Side-chain swaps in a minibinder against a Bacteroidales HTH protein

The target is an HTH cro/C1-type domain-containing protein from Bacteroidales.

Target sequence: MNISPTGVAITDRFFEAIEILRSKKKLRGLQTLTRNHGLNYGNVAFIKSHRNTSVLKPEILAYLARDYGISCEWLLLGIGPVFKTVPAKNA

Starting binder sequence: SENMSADEAIEKIKKLLRSLKGMSDKTIERIINLIKKNAGKKSADDVIEAVFKIMMSVVKGSGDMKLIMEYIRKFNKIVPLINRLMRLLREQQ

Here is the predicted structure of the unmutated complex.
Amino acid sequence: MNISPTGVAITDRFFEAIEILRSKKKLRGLQTLTRNHGLNYGNVAFIKSHRNTSVLKPEILAYLARDYGISCEWLLLGIGPVFKTVPAKNA
Amino acid sequence: SENMSADEAIEKIKKLLRSLKGMSDKTIERIINLIKKNAGKKSADDVIEAVFKIMMSVVKGSGDMKLIMEYIRKFNKIVPLINRLMRLLREQQ
């Protein structure tokens, strides 16, 4: 079964975010993410080369947003900046 | 687990690898040497990714999805052993 172009694009942005976080030294890599959340590295790593036939669990996208500040809108829609903006704090 | 030596971690990794159909002693040696050579030079994430690529290259193109999934299942057991082995090797510097 082939995953839709939208589904593939979401998976592509997930792995792009991993590389961005690695380059900024905010995340050592995929294994650190999976270890921190009790996920199986091999299962997620397999998806990296099988994006047309495999889907990420939605919660792994949520972990990127929650723990690393990746924008949900960017992850799901490809819209806006990669990192969510921090709301300004009023005095 | 907290008292495992580097040699014990290596033997556990080798045992898991030997259980895999198509896994050669040469490839096992390549994997162990890769971990040892890079323990002080690369992150555990980089080493784990490299080992995964080697293991997948053995079954890539086989058409045997059952075997591929067995490799993935065994690799998931190997990951924590790689993390431990790299930590132990770094402590020996």
């Amino acid at each position: 079964m082939n995953i839709s172009p939208t589904g593939v694009a979401i998976t592509d942005r997930f792995f792009e975010a991993i590389e961005i976080l690695r380059s900024k030294k905010k995340l050592r890599g995929l294994q650190t993410l999976t270890r921190n959340h009790g996920l199986n590295y091999g299962n997620v790593a397999f998806i990296k080369s099988h994006r047309n036939t495999s889907v990420l669990k939605p919660e792994i996208l949520a972990y990127l947003a929650r723990d690393y500040g990746i924008s949900c809108e960017w992850l799901l829609l490809g819209i806006g900046p990669v990192f969510k903006t921090v709301p300004a704090k009023n005095a | 687990s907290e008292n495992m030596s580097a040699d014990e971690a290596i033997e556990k990794i080798k045992k898991l690898l030997r259980s895999l159909k198509g896994m050669s002693d040469k490839t096992i040696e390549r994997i162990i040497n890769l971990i040892k050579k890079n323990a002080g030079k690369k992150s555990a994430d980089d080493v784990i990714e490299a080992v995964f690529k080697i293991m997948m290259s053995v079954v890539k193109g086989s058409g045997d999805m059952k075997l591929i999934m067995e490799y993935i299942r065994k690799f998931n057991k190997i990951v924590p052993l790689i993390n431990r082995l790299m930590r132990l090797l770094r402590e020996q510097q």

All structures and binding outcomes here are computed predictions, not measurements.

1. Binder Ser57 goes to Gly and Met65 to Arg. Ser57 has no stable target contact, while Met65 rests against target Phe46. Is this variant expected to bind less well than the starting design? Yes, far weaker binding is predicted, so the start remains the working design. Arg65 loses the contact, perhaps because a charged group suits this hydrophobic spot poorly. Gly57 may also destabilize its helix.

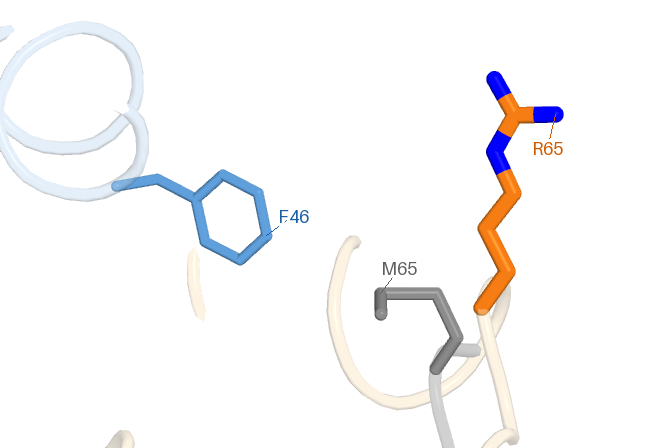
Met65 to Arg beside target Phe46, with the old side chain gray, the new one orange and target residues blue. Throughout, dashed lines are the polar contacts of just the one model drawn; some don't hold up in repeat predictions, and the text doesn't count them.

2. Binder Ile48, which lies against target Gln31 and Tyr41, goes to Gln, and Glu49, salt-bridged to target Arg22 and Lys48, goes to Arg. Would this variant be predicted to lose grip? Yes, its modelled grip loosens greatly, and no reliable bound arrangement emerges. Charge repulsion and lost hydrophobic packing are both plausible causes.

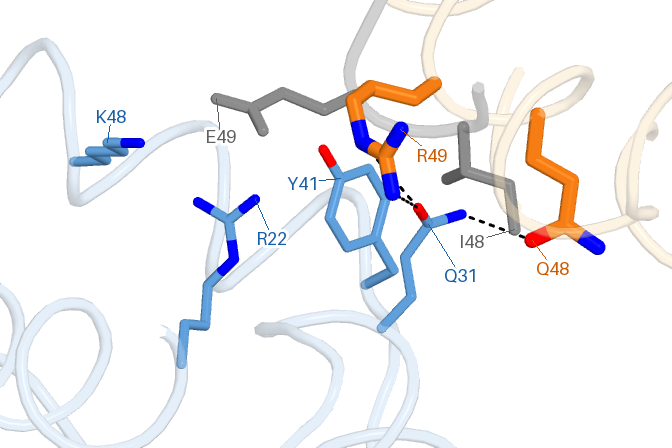
Glu49 to Arg and Ile48 to Gln, with target Arg22, Gln31, Tyr41 and Lys48.

3. Binder Lys12, with no lasting target contact, goes to Glu, and Ile72, touching target Gly42, Asn43 and Phe46, goes to Val. Does this improve computed binding? Yes, an improvement is predicted, and both swaps enter the working design. Val72 keeps the same partners, and binder Met69 now reaches target Phe46. The smaller side chain may allow a closer fit, though Glu12 could contribute without touching the target.

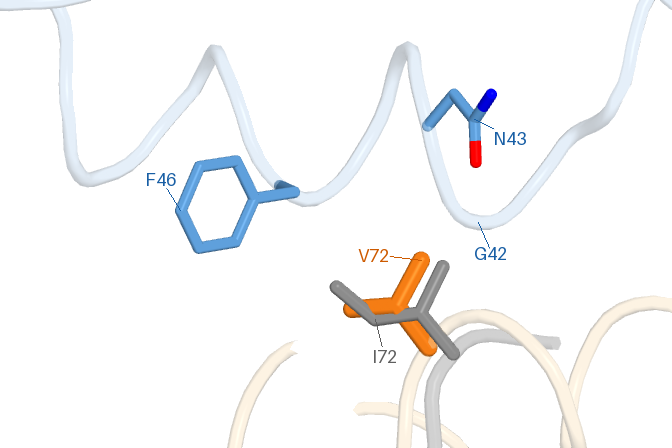
Ile72 to Val, with target Gly42, Asn43 and Phe46.

4. Binder Asp46, salt-bridged to target Arg22, goes to Gly, and Val72, against target Gly42, Asn43 and Phe46, goes to Leu. Is this modelled as a tighter or looser binder than the working design? It is predicted to be far looser, with no dependable placement on the target. Glycine removes the charge and may weaken the helix, while leucine may fit poorly.

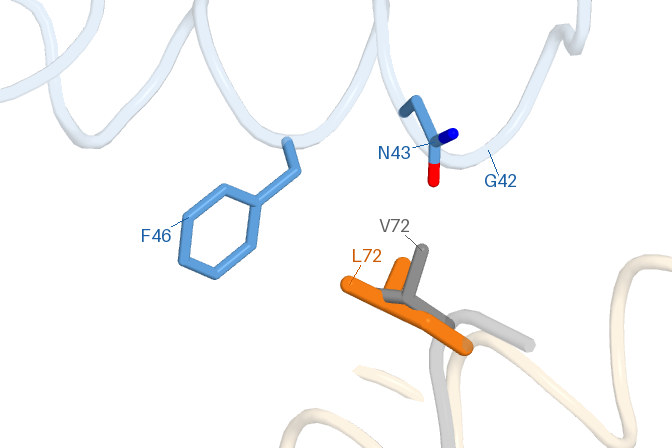
Val72 to Leu, with target Gly42, Asn43 and Phe46.

5. Binder Phe52 goes to Tyr and Asn83 to Arg. Phe52 nestles among target Tyr41, Gly42, Ala45 and Phe46, while Asn83 grazes target Gln31 and Arg35. Is this variant predicted to bind less well? Yes, weaker binding is expected. Tyr52 hydrogen-bonds to the target's Phe46 backbone but packs only against Ala45. Arg83 hydrogen-bonds to target Gln31 but sits near the positive Arg35. Lost packing and repulsion may outweigh the new bonds.

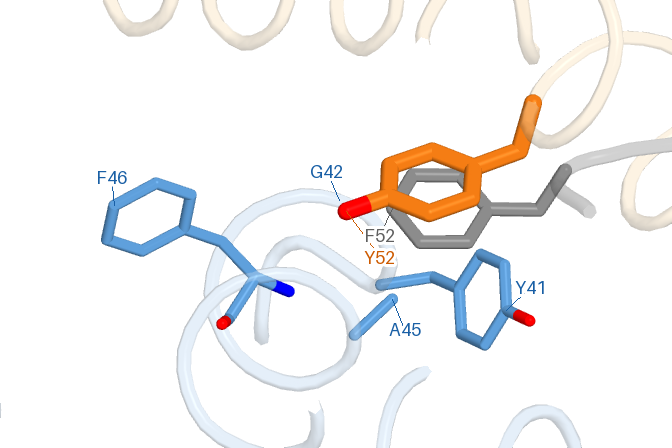
Phe52 to Tyr, with target Tyr41, Gly42, Ala45 and Phe46.

6. Binder Val72 goes to Leu and Asn83 to Ser. The valine meets target Gly42, Asn43 and Phe46, and the asparagine brushes target Gln31 and Arg35. If made, would this variant be expected to lose grip? Yes, its modelled grip loosens sharply, leaving its position uncertain. Since Asn83 contacts so little, suspicion falls on leucine's shape, although neither swap is tested alone.

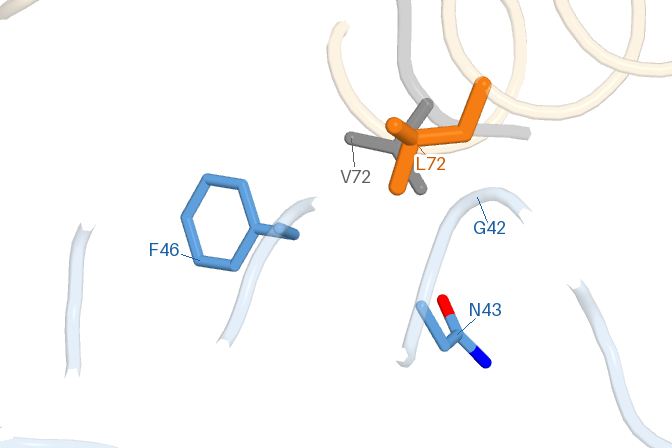
Val72 to Leu beside target Gly42, Asn43 and Phe46.

7. Binder Phe52 goes to Ile and Val72 to Thr. Both old residues touch target Gly42 and Phe46, among others. Does this represent an improvement? No, a large regression is predicted, without a convincing complex. Isoleucine lacks the broad ring and threonine puts a hydroxyl where valine has a methyl, so either could spoil the shared hydrophobic patch.

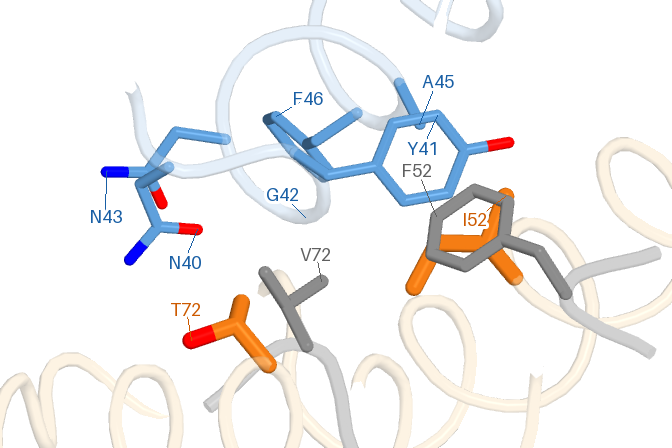
Phe52 to Ile and Val72 to Thr, with target Tyr41, Gly42, Asn43, Ala45 and Phe46.

8. Binder Glu49, paired with target Arg22 and Lys48, goes to Ala, and Phe75, against target Tyr41, goes to Tyr. Is modelled binding tighter or looser? It is predicted to be much looser, and the complex settles into no trustworthy arrangement. Alanine cannot form salt bridges, and tyrosine's hydroxyl may be costly to bury.

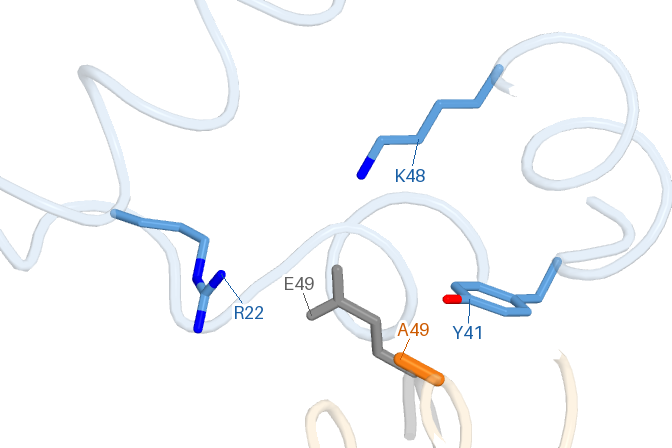
Glu49 to Ala, with target Arg22, Tyr41 and Lys48.

9. Binder Ile48, touching target Gln31 and Tyr41, goes to Ala, and Met65, on target Phe46, goes to Arg. Would this variant be expected to bind less well than the working design? Yes, weaker binding is predicted. Ala48 keeps target Tyr41 but no longer reaches Gln31, and Arg65 again leaves target Phe46. Reduced nonpolar contact at either site is a likely cause.

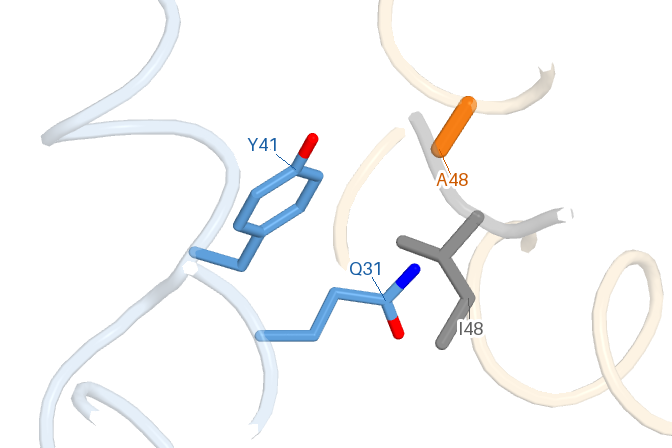
Ile48 to Ala, with target Gln31 and Tyr41.

10. Binder Arg73 goes to Gln and Gln92 to Met, both in helix 4 and neither in steady contact with the target. Would this variant be expected to lose grip? No, its predicted grip tightens, and both swaps join the working design. Neither new residue holds a stable target contact here, so contacts do not explain the gain.

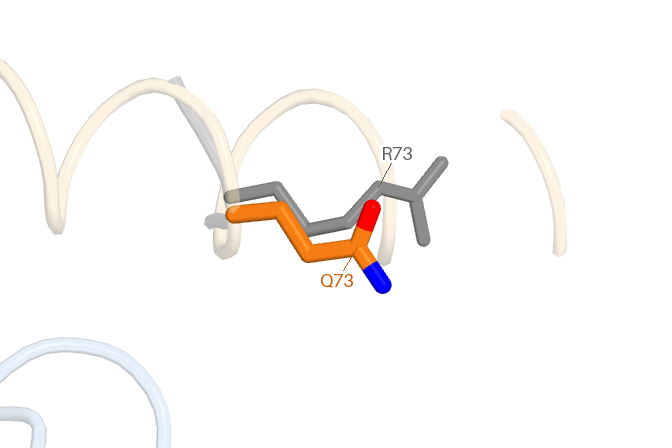
Arg73 to Gln, with no target residue near enough to draw.

11. Binder Phe52 goes to Leu and Ile68 to Leu. Both old residues lean on target Phe46, and Phe52 also meets target Tyr41, Gly42 and Ala45. Is this an improvement? No, the computed result is a large regression, with no well-defined binding position. Both swaps remain hydrophobic, which suggests that shape matters here too.

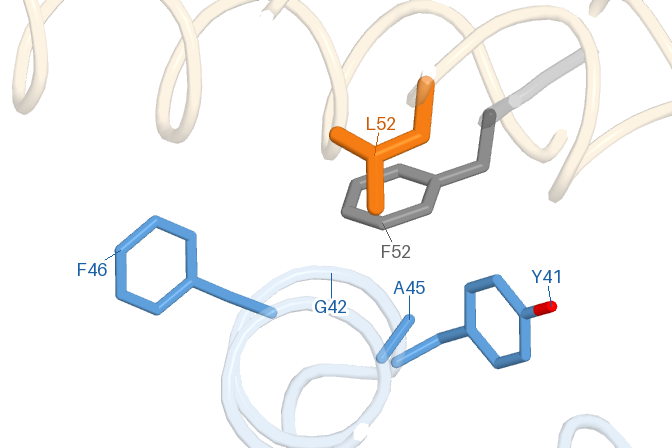
Phe52 to Leu, with target Tyr41, Gly42, Ala45 and Phe46.

12. Binder Ala9, with no regular target contact, goes to Leu, and Phe75, on target Tyr41, goes to Met. Is this modelled as a tighter or looser binder? It is predicted to be tighter, and the working design takes both swaps. Met75 retains the Tyr41 contact, while binder Phe52 loses target Gly42. Flexible methionine may fit better, or Leu9 may stabilize the binder, but the contacts show no clear cause.

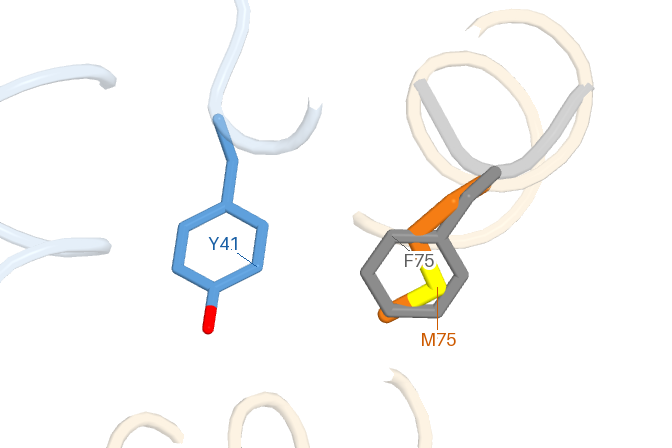
Phe75 to Met, with target Tyr41.

13. Binder Phe52, against target Tyr41, Ala45 and Phe46, goes to Ile, and Val72, against target Gly42, Asn43 and Phe46, goes to Ala. Is this variant predicted to bind less well? Yes, far weaker binding is expected, and the binder cannot be placed reliably. Shrinking both side chains probably leaves this patch poorly covered.

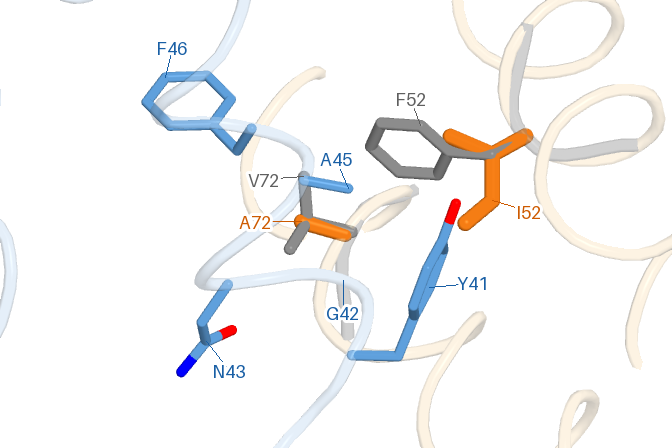
Phe52 to Ile and Val72 to Ala, laid onto the earlier design's pose, with target Tyr41, Gly42, Asn43, Ala45 and Phe46.

14. Binder Asp45 goes to Glu and Val72 to Leu. Asp45 lies against target Arg28 and hydrogen-bonds to the backbone of Gly29, Gln31 and Thr32 and the Thr32 side chain. Val72 touches target Gly42, Asn43 and Phe46. Would the modelled grip loosen? Yes, it is predicted to loosen greatly. Glu45 remains well hydrogen-bonded, but Leu72 loses target Asn43, binder Met69 leaves target Phe46, and nearby hydrogen bonds rearrange. Leucine may be disturbing its neighbors, though the longer glutamate could also shift the binder.

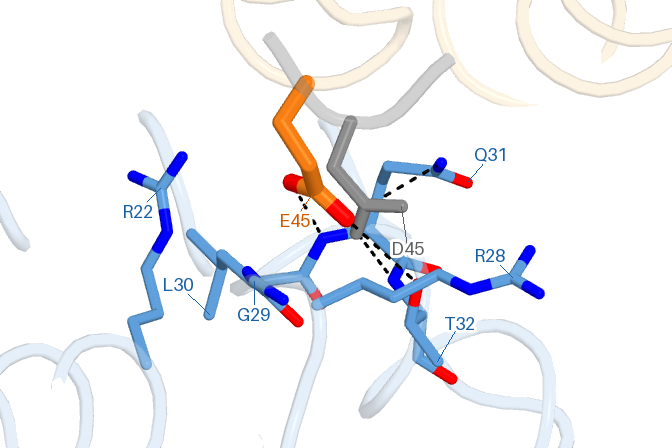
Asp45 to Glu, with target Arg22 and Arg28 through Thr32.

15. Binder Met75, on target Tyr41, goes to Tyr, and Asn76 goes to Pro. Asn76 touches target Asn40 and hydrogen-bonds to Asn43 and the Gly42 backbone. Does computed binding improve? No, a large regression is predicted, with no credible docked arrangement. Proline cannot donate hydrogen bonds and probably distorts helix 4, and tyrosine may add to the cost.

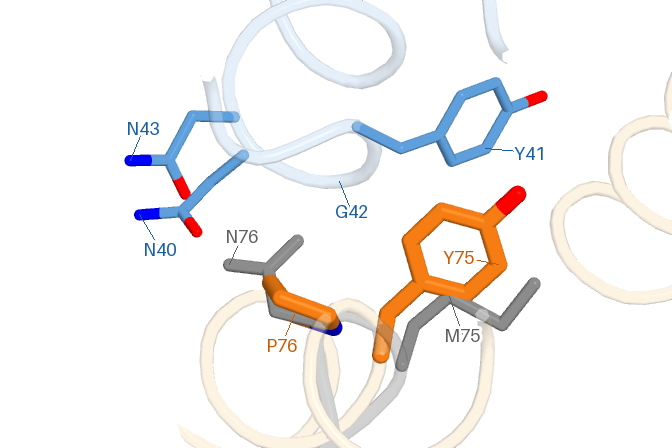
Asn76 to Pro and Met75 to Tyr, laid onto the earlier design's pose, with target Asn40 through Asn43.

16. Binder Thr27 goes to Asp and Lys53 to Asn, and neither old residue consistently touches the target. Is modelled binding tighter or looser? Neither; predicted affinity roughly matches the working design, which stays unchanged. The new residues also lack stable target contacts, which probably explains the tolerance.

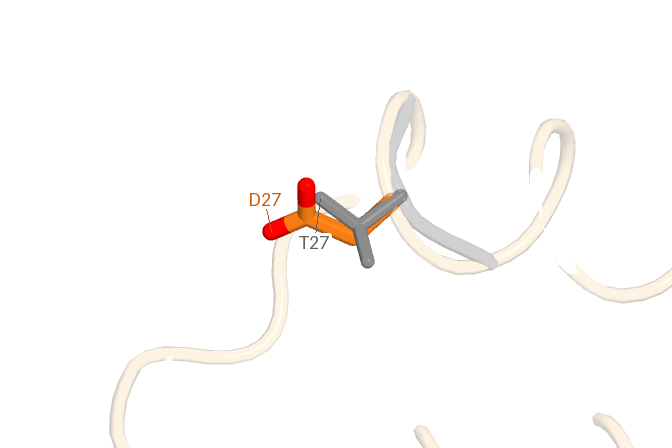
Thr27 to Asp, with no target residue near enough to draw.

17. Binder Phe52, on target Tyr41, Ala45 and Phe46, goes to Tyr, and Asn76, hydrogen-bonded to target Gly42 and Asn43, goes to Gly. Would this variant be expected to bind less well? Yes, much weaker binding is predicted. Tyr52 trades packing against target Phe46 for a hydrogen bond to its backbone, and Gly76 only skims target Asn40. Losing asparagine's hydrogen bonds probably compounds the poorer ring packing.

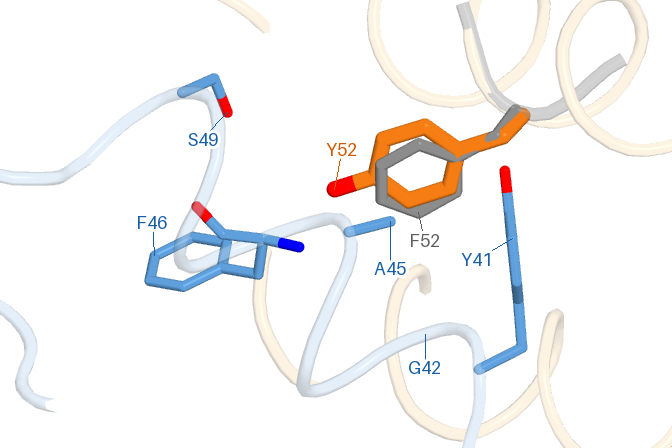
Phe52 to Tyr, with target Tyr41, Gly42, Ala45, Phe46 and Ser49.

The best design overall comes from trial 12 and is predicted to bind far better than the start. It carries Ala9 to Leu, Lys12 to Glu, Ile72 to Val, Arg73 to Gln, Phe75 to Met and Gln92 to Met.

Final binder sequence: SENMSADELIEEIKKLLRSLKGMSDKTIERIINLIKKNAGKKSADDVIEAVFKIMMSVVKGSGDMKLIMEYVQKMNKIVPLINRLMRLLREMQ

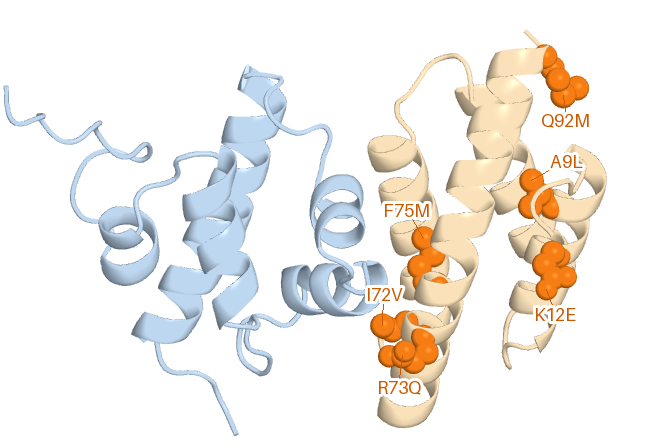
The final complex, with the target pale blue, the binder pale orange and side chains that differ from the start as orange spheres.

The predictions favor a closely fitted hydrophobic surface on binder helices 3 and 4. Phe52 spans target Tyr41, Ala45 and Phe46, and a compact Val72 sits over target Gly42. Binder Met65, Ile68 and Met69 cover target Phe46, while binder Ile48, Met75 and Val79 meet target Tyr41.

Around that core, they favor acidic and polar side chains: Asp45 against the target backbone from Gly29 to Thr32, Asp46 and Glu49 facing target Arg22, and Glu49 also reaching target Lys48. Binder Asn76 hydrogen-bonds to target Gly42 and Asn43, and in the final model binder Gln73 also bonds to Asn43.

Because the swaps come in pairs, each individual preference is an inference. With that caution, the predictions favor keeping the acidic charges and Asn76, and avoiding Gln or Ala at binder position 48, Tyr, Ile or Leu at 52, Arg at 65, Leu at 72 and Tyr at 75.